Engineer: The target is a DUF1990 domain-containing protein from Lewinellaceae.

Target sequence: MRVSFRRPTPAQLTAFLEKSGGLPFSYSQTGASAGEFPDGFDHDVNAVYLGEGEDLFRRAKDALFNWVMFPPGWTFAWSNGRLPEKGTPVAVVFRLFGLWWLNGARVVYRIDAPVKAGFAYGTLANHIECGEEQFAVELRSDGSVWYTLKAFSRPRFLPARMIYPVARRFQRRFVRHSFLAMKKALAHE

Starting binder: MDQKSFEDLLAYAKEHDVRVNLSYDKGAPDGDGPKFTVLPVKNLENEDAAFTDPDVENVKEYIKEYA

A model of the two together, with the target as the first chain:
């Protein structure tokens, strides 16, 4: 984890990714977001209706693979131009309390099927939390298109556990703004 | 997580023509336990419009009354 007063530059982000590249996951249950979530973590499942049709699904898939679901202005994901594929390192960056927070993550798996697309990343040893998060879009049999965000997580350090209600509120804000970012991007394209 | 209950709520919202954001939260280990939160999509920016309840039937009632 790294904190700064100013938005990180591409050079700083690249250096952070290089430091992260050798780090282990901060949890042992890698890939569990694709199935039954492990005990001992918070479990969150979120779904929002985006609209209808195969064209919307394809646009939503493209948006997702380009990290559009990260709310602009106070979050972004940085992978140095790499697509989210298994092993892709990611800097998960957010602004909170007037500071920029850099957290290391790595893509665990990718979903690329005719009716479902997405990926999951897991937290590295330089992340404030332990857990895994799946981002997906789904074209359902009735023609509806959905964006889903599923996660299991827990605070990594004892002091962070003491601020649990604040951390949970922040996570819910991310989810809600993520939904707005996706809907806005798809409404005019 | 009770995937069947989550899917039942999504289907119920569709049946009543209500576009939703649906969330499930397991809750803290020593807290209130698992719960659902529903927020109609047109109200996504207003968190105060969200309805939270552990009982699927109460969430369905909210969706029905909103419709």

Analyst: All the structures and outcomes here are computed by a structural model, so they are plausible but have not been verified by measurement.

Engineer: What does S23->T do, in the binder's first strand?

Analyst: It is a large predicted loss. S23 hydrogen bonds to the target's N46, whereas with threonine the model cannot place the binder reliably. Threonine keeps the hydroxyl but adds a methyl branch next to the backbone, so the site may have little room for branching.

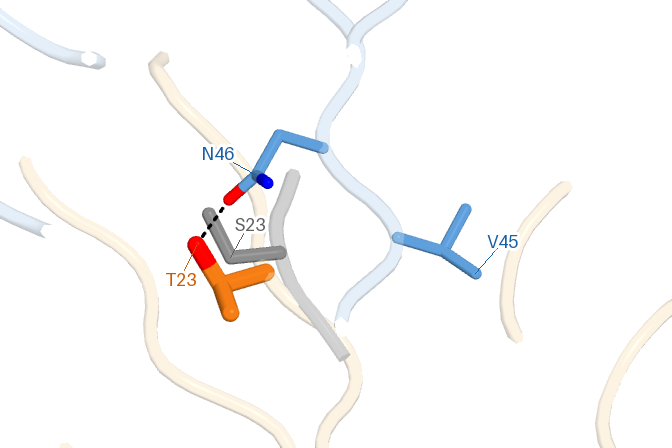
S23->T beside the target's V45 and N46, with the old side chain in gray, the new one in orange and target residues in blue. These views use one predicted model apiece and draw its polar contacts as dashes; only those that persist from model to model count as bonds in the text.

Engineer: And E7->T, in the binder's first helix?

Analyst: That ranks lower than the starting design. E7 forms a salt bridge with the target's R140, and the shorter, uncharged threonine makes no lasting contact. The binder's L10 picks up a contact with the target's A47, but that apparently does not replace the charge pair.

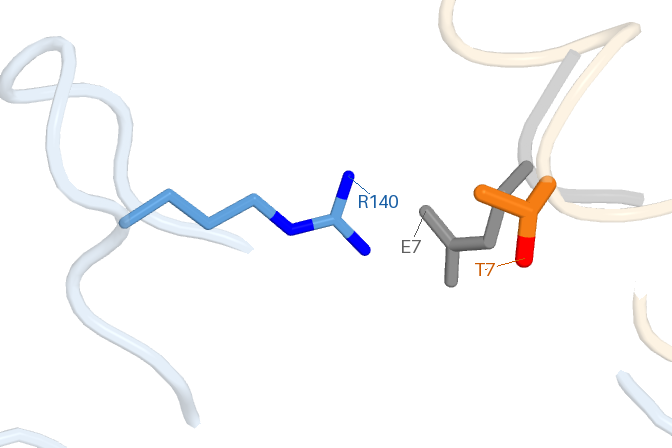
E7->T with the target's R140.

Engineer: How about D25->N in the first strand, together with E45->K in a loop?

Analyst: The pair is predicted to be neutral, so neither is kept. The binder's D25 has mixed surroundings, forming salt bridges with the target's R168 and R172 while sitting near the like-charged D44. Asparagine gives up the bridges and hydrogen bonds to D44 instead. Binder position 45 rests against the target's L180 with either side chain. The binder's E47 also gains a salt bridge to R172, and its K14 touches the target's S144. Gains and losses may cancel, though the two mutations cannot be judged separately.

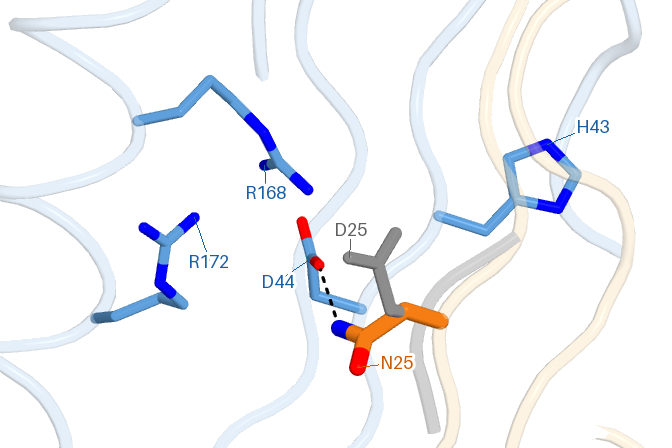
D25->N among the target's H43, D44, R168 and R172.

Engineer: What happens with E47->L, in the same binder loop as E45?

Analyst: It scores far below the starting design. E47 lies against the target's R176 and forms a salt bridge with it, and the leucine mutant has no dependable predicted position on the target. Leucine offers a greasy surface but no charge, which probably suits this arginine-rich patch poorly.

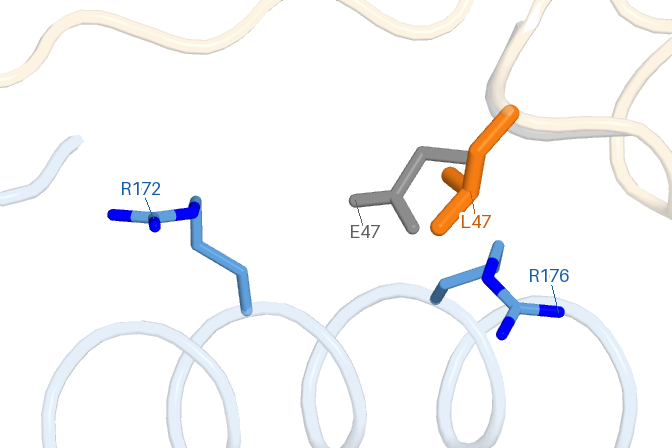
E47->L near the target's R172 and R176.

Engineer: What about K26->M, just past the binder's first strand?

Analyst: This is computed to be unfavorable. Methionine keeps both the backbone hydrogen bond and the side-chain contact with the target's H43, but loses lysine's salt bridge to the target's D39. The side chains are similar in length, so the missing positive charge is the likely cause.

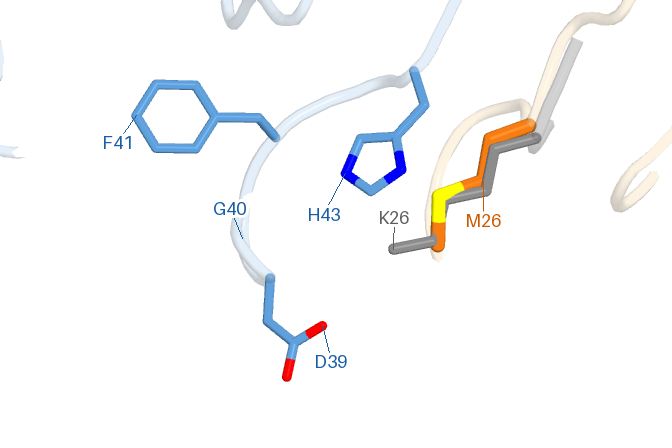
K26->M beside the target's D39, G40, F41 and H43.

Engineer: How does Y24->F fare, in the binder's first strand?

Analyst: It ranks lower. The backbone hydrogen bond to the target's V45 survives, but phenylalanine no longer nestles against V45 as tyrosine does. The hydroxyl may help position the ring, although it has no evident partner on the target.

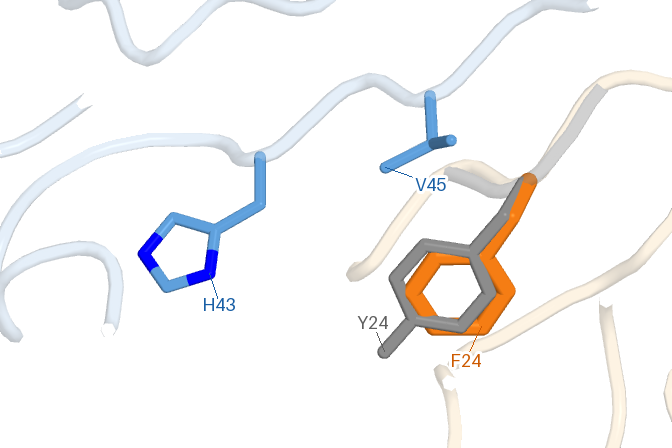
Y24->F with the target's H43 and V45.

Engineer: What about Q3->E in the binder's first helix, with R19->K in the loop before its first strand?

Analyst: Together they are a predicted gain, and this mutant becomes the best design so far. Position 3 has no persistent target contact before or after, and K19 leans on the target's Y49 as the arginine does. The contacts therefore leave the gain unexplained. A glutamate near the start of a helix can stabilize it, but neither mutation can be credited alone.

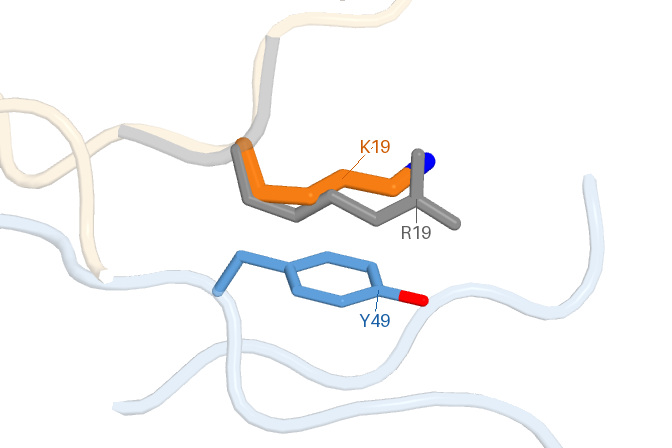
R19->K beside the target's Y49.

Engineer: On that background, what does N43->D do in the binder's loop?

Analyst: It scores above the best design so far and is carried forward. Neither asparagine nor aspartate holds a steady contact with the target, though the binder's A28 now touches the target's Y164. Any benefit is probably indirect, perhaps through the loop's shape or the binder's overall charge.

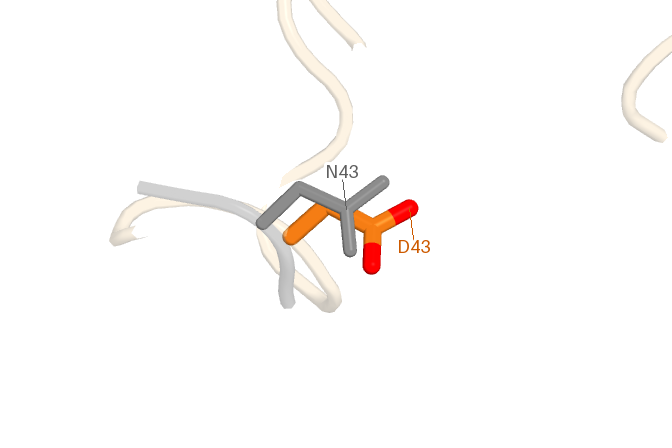
N43->D, with no target residue close enough to be drawn.

Engineer: And N21->A, in the binder's first strand?

Analyst: That is predicted to be beneficial, and it joins the mutations already kept. Alanine sits against the target's V48 and F179, as asparagine does. The binder's L44 now also reaches F179, while its V20 loses contact with the target's W146. V48 and F179 are hydrophobic, so a small nonpolar side chain plausibly suits them better than an amide and lets L44 approach.

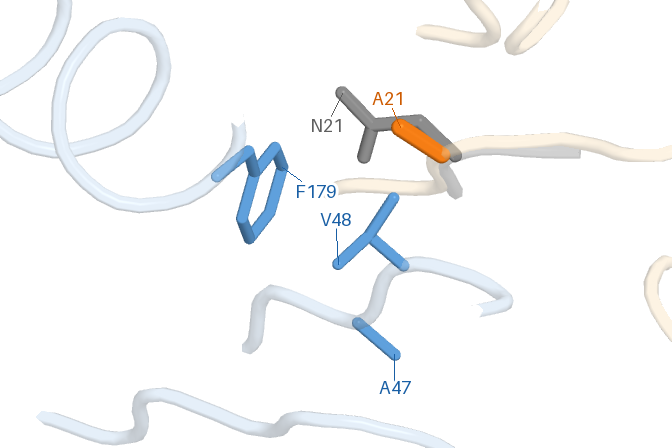
N21->A with the target's A47, V48 and F179.

Engineer: With those in place, how does the binder's S23->I do?

Analyst: The result is a predicted loss against the best design so far. Isoleucine touches the target's N46 and F179 but cannot make serine's hydrogen bond to N46, and the binder's K35 ends up near the like-charged target residue R172. Threonine has a hydroxyl and also scores below serine, so the hydrogen bond is unlikely to be the whole story. Both replacements branch next to the backbone, which suggests that serine's small size matters.

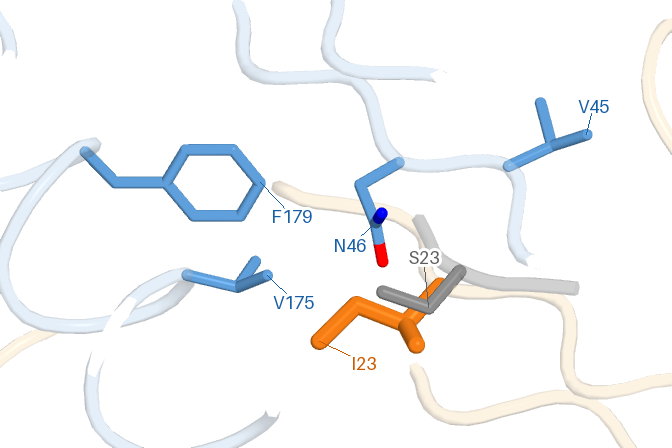
S23->I among the target's V45, N46, V175 and F179.

Engineer: What about L22->Y, next door on the binder's strand?

Analyst: It is computed to be unfavorable. L22 makes a backbone hydrogen bond to the target's A47, while tyrosine loses it and only grazes the target's V45. The binder's K14 also comes away from the target's D142. The larger ring may disturb the way the binder's strand and helix sit together on the target.

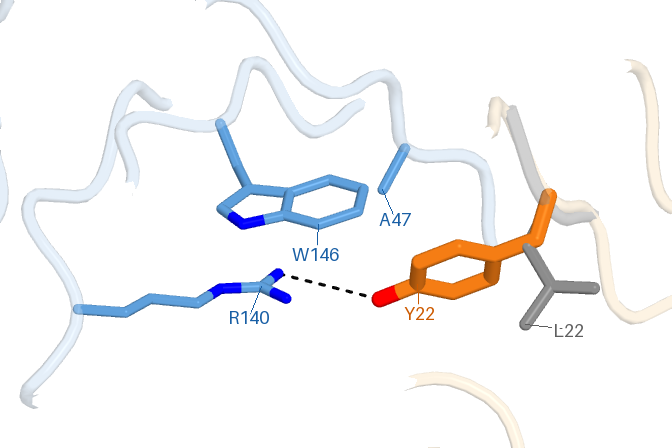
L22->Y near the target's A47, R140 and W146.

Engineer: And L22->W, combined with L39->Y in the binder's second strand?

Analyst: That mutant ranks far lower than the best design so far. W22 keeps the backbone bond to the target's A47 and presses against A47 and W146. Y39 lies against the target's R176, which leucine only brushes, and the binder's V41 meets the target's K183.

However, the binder's K19 loses its contact with the target's Y49, and V20 loses its backbone bond to that residue. The binder's K14 leaves D142 for the target's Y49 and E52. The added bulk seems to pry open one end of the strand pairing, though the loss cannot be assigned to either mutation alone.

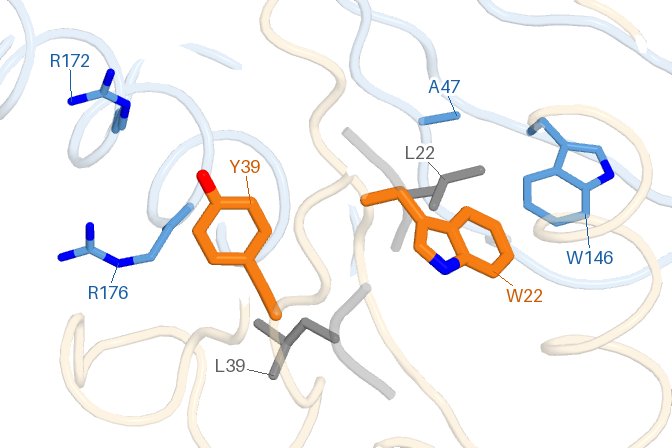
L22->W and L39->Y with the target's A47, W146, R172 and R176.

Engineer: What does K19->Y do in the binder?

Analyst: It is predicted to be strongly deleterious. K19 rests on the target's Y49, but with tyrosine the binder shifts position. Y19 hydrogen bonds to the target's N46 and touches N46, V48, V175 and F179. Meanwhile the binder's V20 loses its backbone bond to Y49, A21 leaves V48, and K14 trades D142 for the target's Y49, E52 and S144. The ring appears to find a new site at the expense of the strand alignment that both arginine and lysine allow.

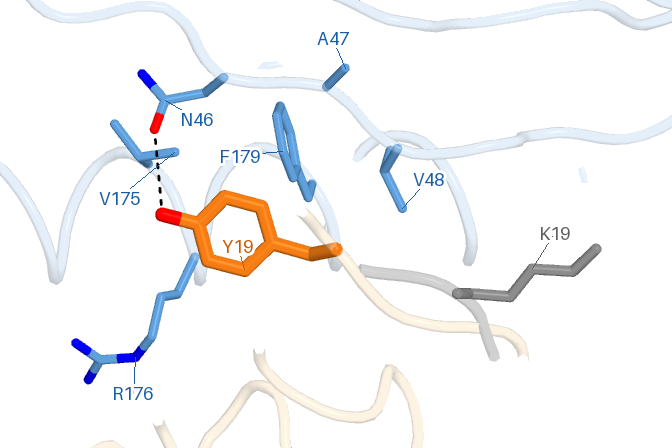
K19->Y, with the old binder laid onto the new pose, near the target's N46, V48, V175 and F179.

Engineer: How about the binder's L22->A?

Analyst: It scores below the best design so far. The backbone bond to the target's A47 remains and the binder's V41 gains a contact with the target's K183, so the contacts do not explain the drop. Since both smaller and larger replacements rank lower, leucine may be the size that best supports this strand against the rest of the binder.

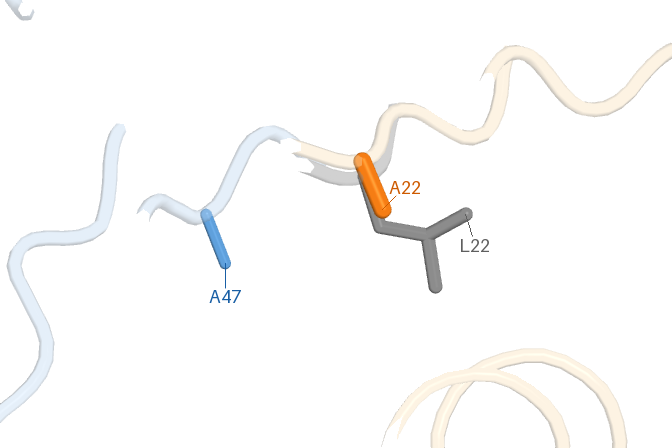
L22->A beside the target's A47.

Engineer: And L44->I, in the binder's loop?

Analyst: There is no clear predicted change, and leucine stays. L44 lies against the target's F179 and L180, whereas isoleucine only skims the target's V48 and L180. The binder's V41 gains a contact with the target's K183, which may offset the looser fit.

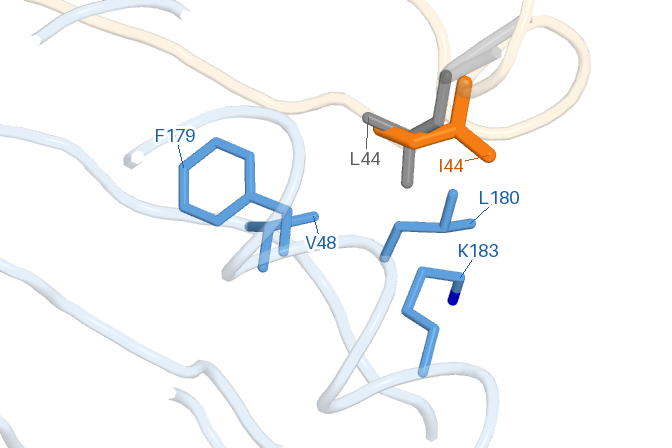
L44->I among the target's V48, F179, L180 and K183.

Engineer: Which design comes out best overall?

Analyst: The one carrying Q3->E, R19->K, N43->D and N21->A. It ranks far above the starting design, and its interface is predicted with confidence.

Its sequence is: MDEKSFEDLLAYAKEHDVKVALSYDKGAPDGDGPKFTVLPVKDLENEDAAFTDPDVENVKEYIKEYA

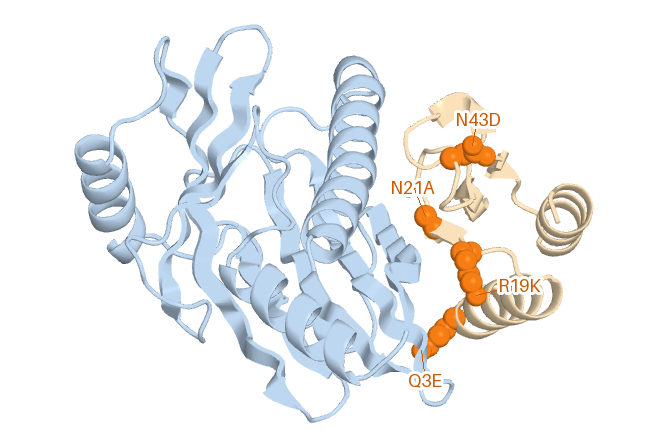
The whole final complex, with the target in pale blue, the binder in pale orange and the side chains that differ from the start as orange spheres.

Engineer: So what does this target want from a binder?

Analyst: The predictions favor a paired strand, with backbone hydrogen bonds from the binder's V20, L22, Y24 and K26 to the target's Y49, A47, V45 and H43. Along it they prefer a small nonpolar residue at 21 facing the target's V48 and F179, leucine at 22, serine at 23 for the target's N46, and tyrosine at 24.

Beside that strand, the binder's F6 covers the target's V45 and A47, and its L10 meets W146. An aliphatic side chain at binder position 44 suits the hydrophobic patch around the target's L180.

Charged residues surround this core, with the binder's E7 pairing with R140, K14 with D142 and D25 with R168. Lysine at 26 and glutamate at 47 are also favored over nonpolar replacements, although their starting salt bridges are absent from the final model.

The predictions argue against branching at binder position 23, aromatic rings at 19 or 22, shrinking 22, and removing the charge at 7, 26 or 47. Added contacts do not make up for disrupted strand pairing in these mutants.